# Shaping a minibinder against a DUF4936 protein

Our target is a DUF4936 family protein from Oxalobacteraceae, or possibly one domain of it. The site is a helical surface that mixes greasy side chains, charged ones and glycines. Facing it is an 85-residue minibinder, which presents a beta sheet. All the structures and outcomes we discuss are model predictions, untested at the bench.

Here is the target: MDLYIYYRVGTAQAISLFGKIKGVQAMLQARLGIAGALKRRPGEQDGLQTWMEIYPDIPPAQADAFSRTLAQALADCGAADLISGERHVEQFEDVAPCA

And here is the starting binder: GEELIEIIKKKLPGAKLISEEEDDDQVLVVFVYKNSDGKKYYVVFYFYKEDGEIQLEAFIFTLDGSPIDASSLESALDKVEEIVQ

Predicted starting complex, target first:
């Protein structure tokens, strides 16, 4: 399973949010073995940047633990307070041929 | 860099570096430390430039992430040492 998570963040909050997200990603890799990436849309609009977290290839057996650990870590470090608006979560999986 | 990592390891013996990211204007390092009770702490040190000055932002995860209010690496390490006991 792949997670694509995107949101807006003000340029004044971006530096602090960067440290929080990267710290969470390193912790998740160490605890659960799932690598993350962090990308942003080039530029900004009205002082806001658009960021995307990418967590590819989450094993189905670890999907619940990964999602709970991610949500808890973000709440605990205060990352949600730095985000402008909603954190949008999109789930994708490989397109399997019909059996 | 490498000097920063050695300072952290000297203050927190047994801490293991699990991530290091470095850019022109920022350094982020993450360690894992296991205390005598077997609890794991993930400690983040994030250095960046703001208005021409080096800033430090540090925080720690166990099951709870917590910001560390410190303006220098030595102060941040002292606070981490108190937390992870």
């Amino acid at each position: 399973m792949d997670l694509y998570i995107y949101y807006r963040v003000g340029t004044a909050q971006a530096i602090s949010l960067f440290g929080k997200i990267k710290g969470v990603q390193a912790m998740l890799q160490a605890r659960l073995g799932i690598a993350g990436a962090l990308k942003r849309r080039p530029g900004e609009q009205d002082g806001l940047q658009t960021w995307m977290e990418i967590y590819p290839d989450i094993p189905p057996a670890q999907a619940d633990a990964f999602s709970r650990t991610l949500a808890q870590a973000l709440a605990d470090c205060g990352a949600a307070d730095l985000i402008s608006g909603e954190r949008h979560v999109e789930q994708f999986e490989d397109v399997a041929p019909c059996a | 860099g490498e000097e920063l990592i050695e300072i952290i390891k000297k203050k927190l013996p047994g801490a293991k570096l699990i991530s290091e990211e470095e850019d022109d204007d920022q350094v982020l390092v993450v360690f894992v430390y296991k205390n005598s009770d077997g609890k794991k702490y993930y400690v983040v040190f994030y250095f960046y430039k703001e208005d021409g000055e080096i800033q430090l932002e540090a925080f720690i995860f166990t099951l709870d992430g917590s910001p560390i209010d410190a303006s220098s690496l030595e102060s941040a390490l002292d606070k981490v040492e108190e937390i992870v006991q």

Every mutation is in the binder, and each variant is built on the running best and compared with it.

## V30W + Y46S + G65A

We begin with V30W + Y46S + G65A, and the predicted effect is negative. Originally, binder V30 rests on target A26, Y46 covers target I15, F18 and G19, and the G65 backbone hydrogen-bonds to target D76. The variant cannot be placed reliably. Shrinking a broad ring to serine may leave a hole, but the other mutations could matter too.

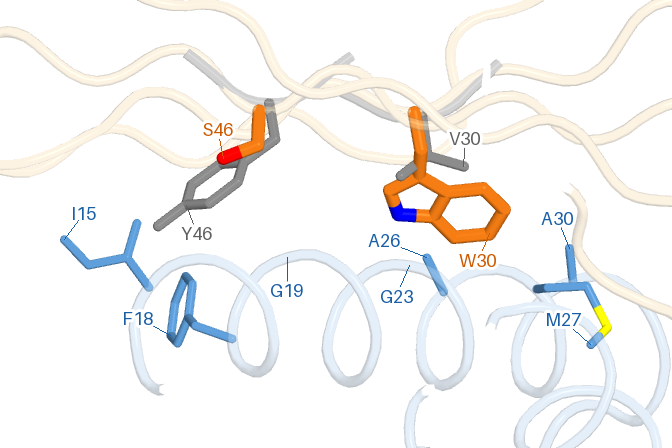
V30W and Y46S laid onto the earlier pose near target I15, F18, G19 and A26, with old side chains gray, new ones orange and target residues blue. Here and below, any dashes link polar atoms that lie close in one sampled model; the text follows the consensus of the predictions, so the two can differ.

## L63P

L63P has a positive predicted effect and becomes the running best. The leucine, in a binder loop, only grazes target Q72 and D76, and the proline makes no lasting contact. Contacts therefore don't explain the gain. Proline restricts the backbone, so it may help set the loop's shape.

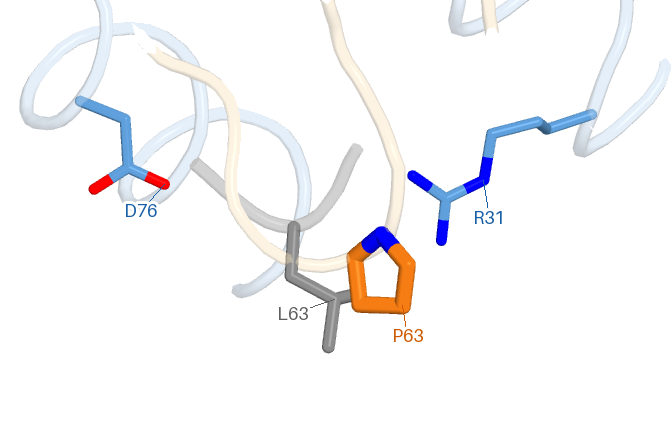
L63P with target R31 and D76.

## Y46W + Y48F + T62D

For Y46W + Y48F + T62D, the predicted effect is strongly negative. In the running best, Y46 covers target I15, F18 and G19 and hydrogen-bonds to the I15 backbone. Binder Y48 also leans on I15, while T62 has no regular partner. No trustworthy arrangement emerges afterwards, and we cannot single out a cause.

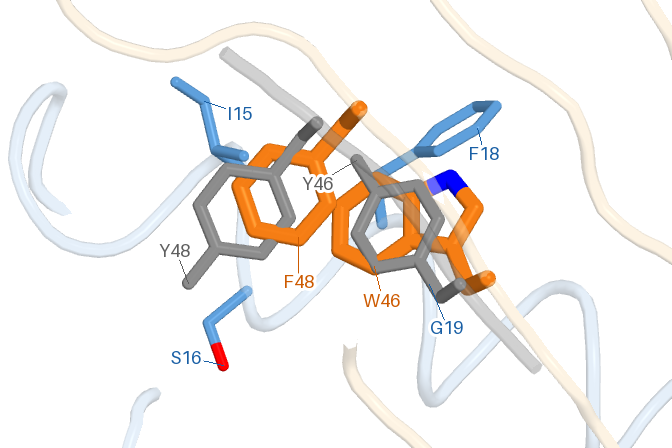
Y46W and Y48F beside target I15, S16, F18 and G19.

## Y46W + D64E

Next comes Y46W + D64E, with a large negative predicted effect. The tryptophan again replaces the tyrosine over target I15, F18 and G19, and the glutamate lengthens a loop residue that has no stable contact. The binder's position becomes uncertain, leaving no new contacts to explain why.

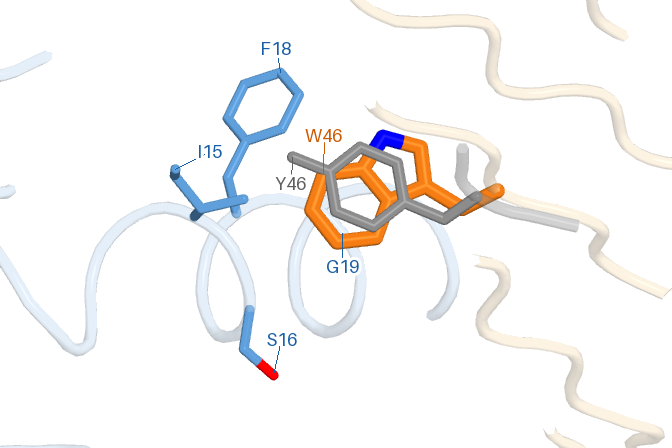
Y46W near target I15, S16, F18 and G19.

## S19D + Q26D + P67F

With S19D + Q26D + P67F, the predicted effect is sharply negative. Beforehand, binder S19 brushes target A26, binder Q26 lies against target F18, and P67 skims target D76. The variant has no dependable placement. Aspartates beside nonpolar groups may be costly, since their charge prefers water, though the bulky phenylalanine is also a suspect.

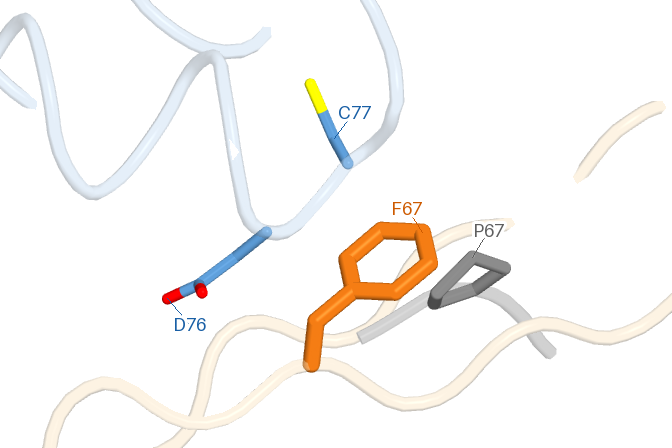
P67F laid onto the earlier pose, near target D76 and C77.

## L28T + F59W

The predicted effect of L28T + F59W is also strongly negative. Binder L28 lies over target G19 and K22, and F59 spans target G19, K20, G23 and C77. Glycines have no side chain, so these binder residues can come right up to the helix. Shortening one and enlarging the other plausibly spoils that fit, and no convincing complex remains.

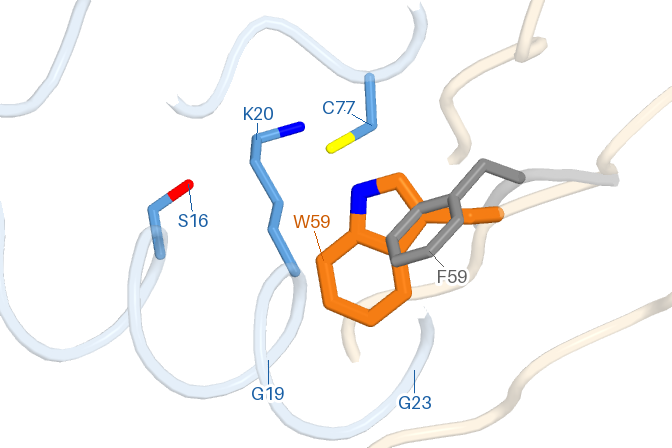
F59W among target S16, G19, K20, G23 and C77.

## I18W + E57L

I18W + E57L gives a heavily negative predicted effect. Binder I18 has only glancing contact with target A26 and A30, whereas E57 touches and hydrogen-bonds to target S16. Leucine's side chain cannot make that bond, and tryptophan adds bulk at the edge. Either might explain why the binder no longer settles reliably.

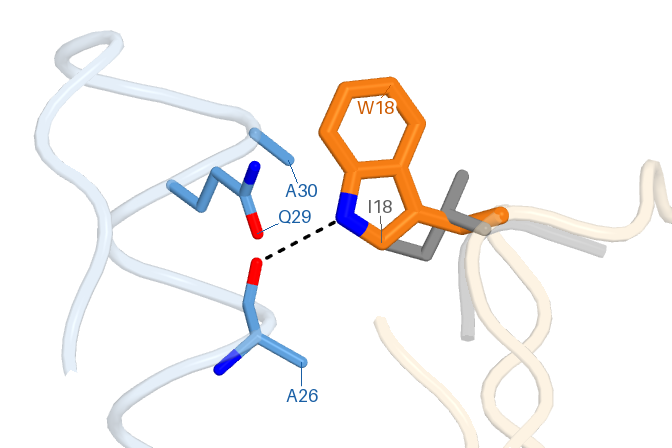
I18W near target A26, Q29 and A30.

## E21W + V30L + V44L

Now take E21W + V30L + V44L, whose predicted effect is negative by a wide margin. Binder E21 had a salt bridge to target K22, V30 met target A26, and V44 met target G23. The variant's placement is unresolved. It gives up a charge pair, and the longer leucines may hold the sheet away from the helix.

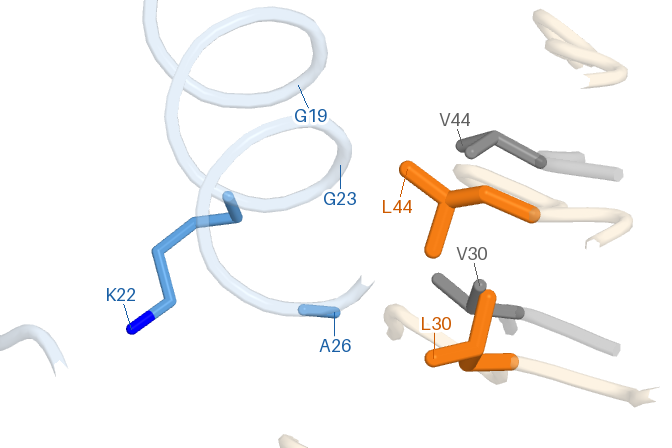
V30L and V44L opposite target G19, K22, G23 and A26.

## Q26R + Y46W

For Q26R + Y46W, the predicted effect is positive, and both mutations enter the running best. Binder W46 keeps the tyrosine's contacts with target I15, F18 and G19, including the backbone hydrogen bond, which its ring NH can donate. Binder R26 touches F18 more lightly than the glutamine did. Elsewhere, P67 settles against target D76, and F59 loses target G19.

Notice that Y46W appeared earlier in variants that fared badly. Its broad ring evidently can fit, and the outcome seems to depend on the accompanying mutations.

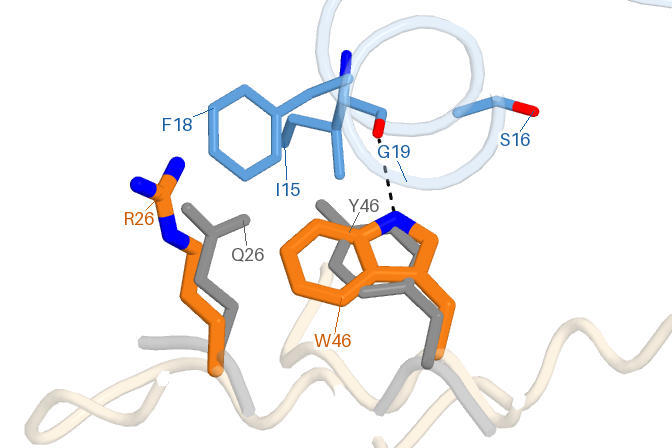
Y46W and Q26R with target I15, S16, F18 and G19.

## I18M + Y42W + Y48Q

I18M + Y42W + Y48Q has a strongly negative predicted effect. Before the change, binder Y42 lies across target M27, A30 and R31, Y48 meets target I15, and I18 skirts target A26 and A30. Afterwards, there is no credible docking arrangement. Glutamine may be a poor partner for the greasy I15, or tryptophan may fit position 42 badly.

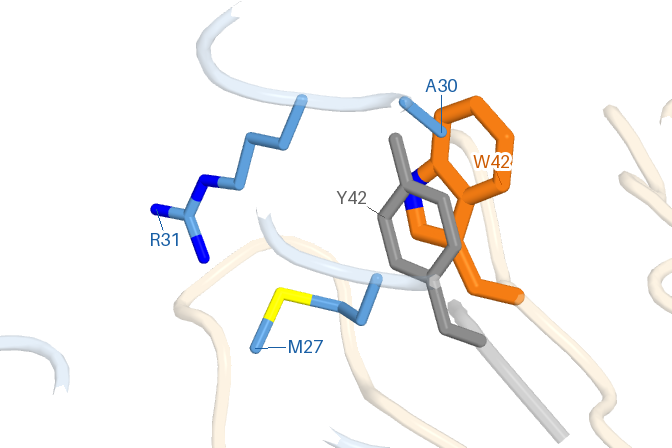
Y42W beside target M27, A30 and R31.

## S19D + E57R + F61V

The predicted effect is again steeply negative for S19D + E57R + F61V. Binder F61 had reached target V24, M27, A73 and C77, a nonpolar patch that valine is probably too short to cover. The variant also reverses the charge of the residue bonded to target S16 and puts aspartate near target A26. Without a reliable pose, we cannot apportion blame.

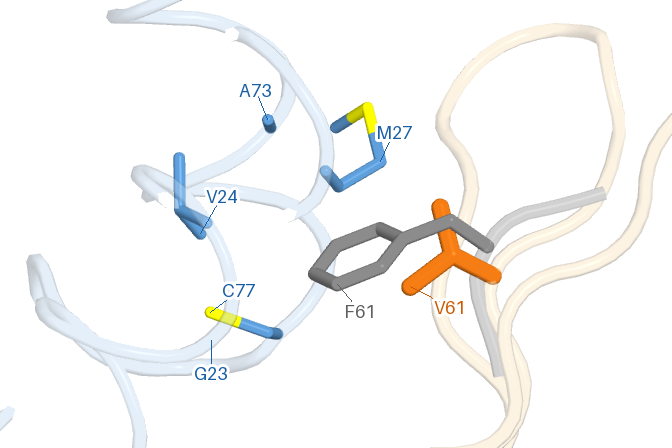
F61V laid onto the earlier pose, near target G23, V24, M27, A73 and C77.

## S19Y + D64E

S19Y + D64E brings a positive predicted effect, so we carry both forward. Where the serine only brushed target A26, the tyrosine rests against it, plausibly covering exposed nonpolar surface. Binder E64, like the aspartate, has no persistent contact. Meanwhile, E21 gains contact with target F18, and P67 loses target D76. The tyrosine is the more visible explanation, but it is not tested alone.

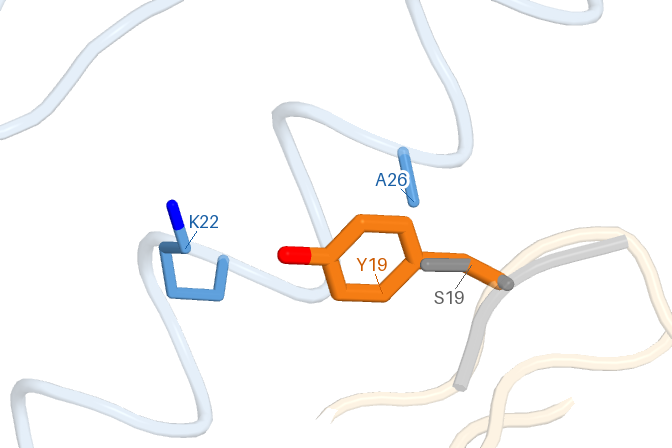
S19Y with target K22 and A26.

## K11R + Y48F + P67A

With K11R + Y48F + P67A, the predicted effect is positive, and this becomes the running best. Binder F48 keeps target I15 but lets go of S16, suggesting that the ring matters more than the hydroxyl. Binder A67 touches target D76 as well as the C77 that proline reached. Position 11, in a binder helix, has no regular target contact either way. The variant comes out ahead despite losing a salt bridge between binder E57 and target K20.

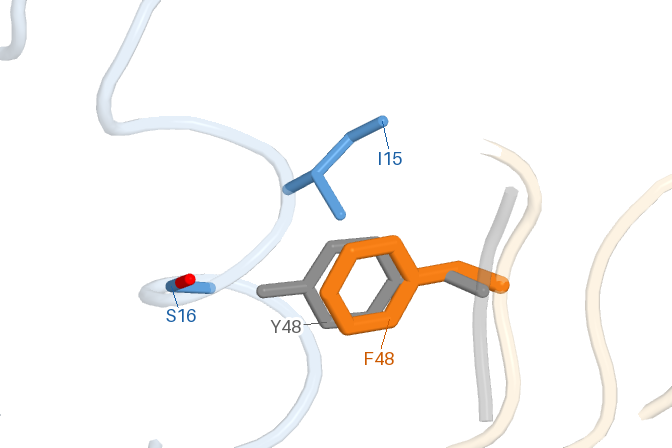
Y48F next to target I15 and S16.

## E21V

The predicted effect of E21V is neutral, and we keep the glutamate. Valine loses the salt bridge to target K22 and only grazes target F18, which the glutamate lay against. That charge pair therefore seems dispensable, perhaps because water competes for exposed charges.

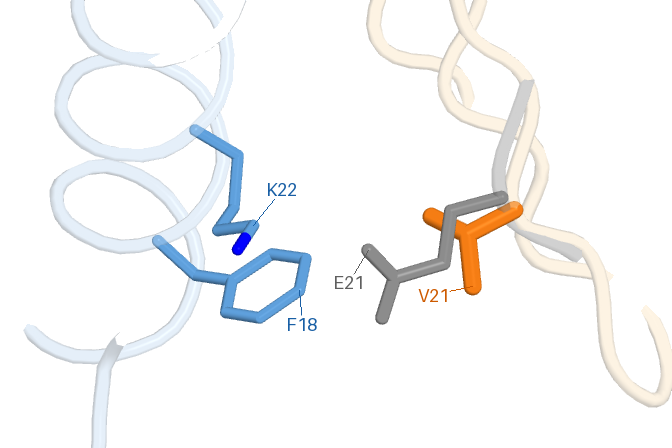
E21V near target F18 and K22.

## F61L + S66R

F61L + S66R has essentially no predicted effect, so the running best stands. Leucine keeps target V24 and M27 but loses C77. Where serine skimmed target D76, arginine forms a salt bridge with it and also contacts target Q72. Binder F59 gains target V24, and the A67 backbone hydrogen-bonds to D76. Gains and losses may cancel, or each may be small.

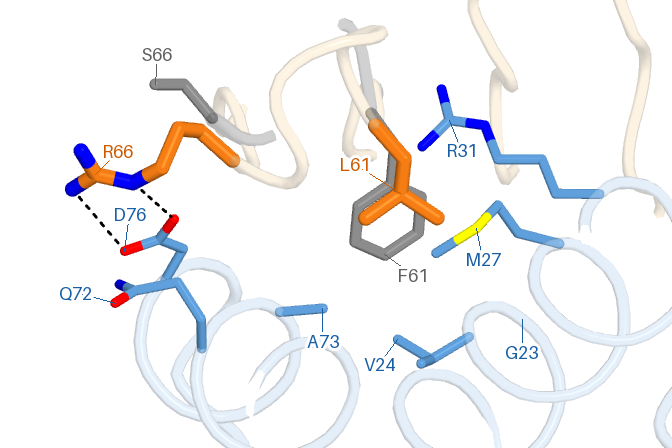
F61L and S66R with target V24, M27, Q72 and D76.

## W46D + F59W + F61Q

For W46D + F59W + F61Q, the predicted effect is negative. Binder D46 gives up target I15 and F18, along with the hydrogen bond, and scarcely reaches G19. W59 retains only target C77, and Q61 only target M27.

Binder R26 now touches and hydrogen-bonds to target I15, and E57 regains target K20. However, E21 loses its salt bridge, Y42 loses target A30, and E57 no longer rests against target S16. The new contacts apparently cannot make up for the lost aromatic coverage.

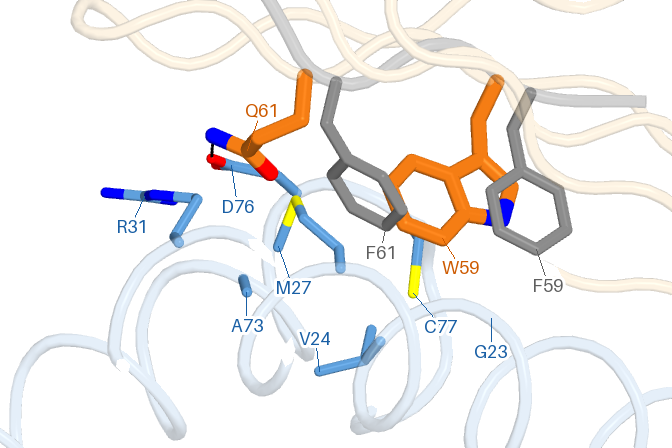
F61Q and F59W near target V24, M27 and C77.

## A67S

A67S is neutral in its predicted effect, and the alanine stays. Serine keeps the contact with target C77 and loses the one with D76, suggesting that either small residue suits this spot.

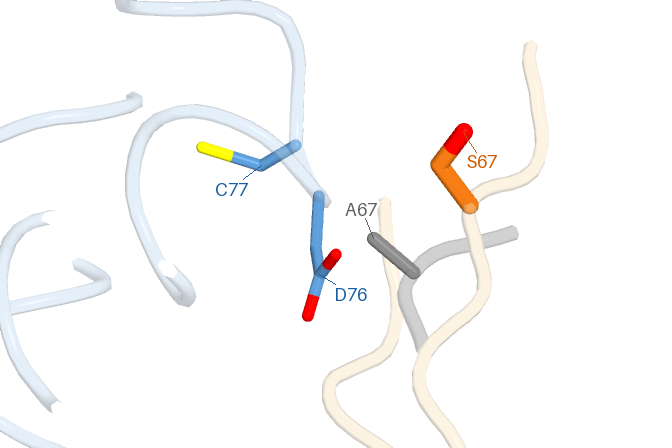
A67S beside target D76 and C77.

## What this target wants from a binder

The overall best design carries K11R + S19Y + Q26R + Y46W + Y48F + L63P + D64E + P67A. Its predicted outcome is far better than the starting design's, and its interface is modelled with confidence.

Here is its sequence: GEELIEIIKKRLPGAKLIYEEEDDDRVLVVFVYKNSDGKKYYVVFWFFKEDGEIQLEAFIFTPEGSAIDASSLESALDKVEEIVQ

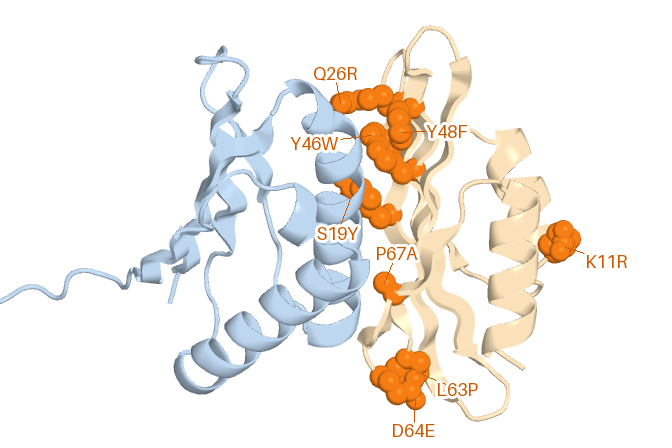
The final complex, with the target pale blue, the binder pale orange and side chains that differ from the start as orange spheres.

The predictions favor a sheet that lays aromatic rings along the target's helices. Binder W46 and F48 cover target I15, with W46 also reaching F18 and G19 and bonding to the I15 backbone. Binder F59 spans target G19, K20 and C77, while F61 covers target V24, M27 and C77. Binder Y42 lies across target M27, A30 and R31, and Y19 covers target A26.

Between the rings, the predictions favor compact nonpolar residues: binder V44 against target G23, V30 against target A26, and L28 along target K22. At the rim, binder E57 hydrogen-bonds to target S16 and the T62 backbone to target R31. Proline suits loop position 63, and a small residue suits position 67. Salt bridges seem secondary, since variants that lose or add one can come out level.

What should we avoid? The predictions disfavor variants with small polar residues at binder position 46, aspartate at 19, tryptophan at 59, extra bulk at 30 or 44, a replaced E57, or valine or glutamine at 61. These warnings all come from combined mutations, so treat them as tentative. As Y46W shows, a mutation from a poor variant can still belong in a better one.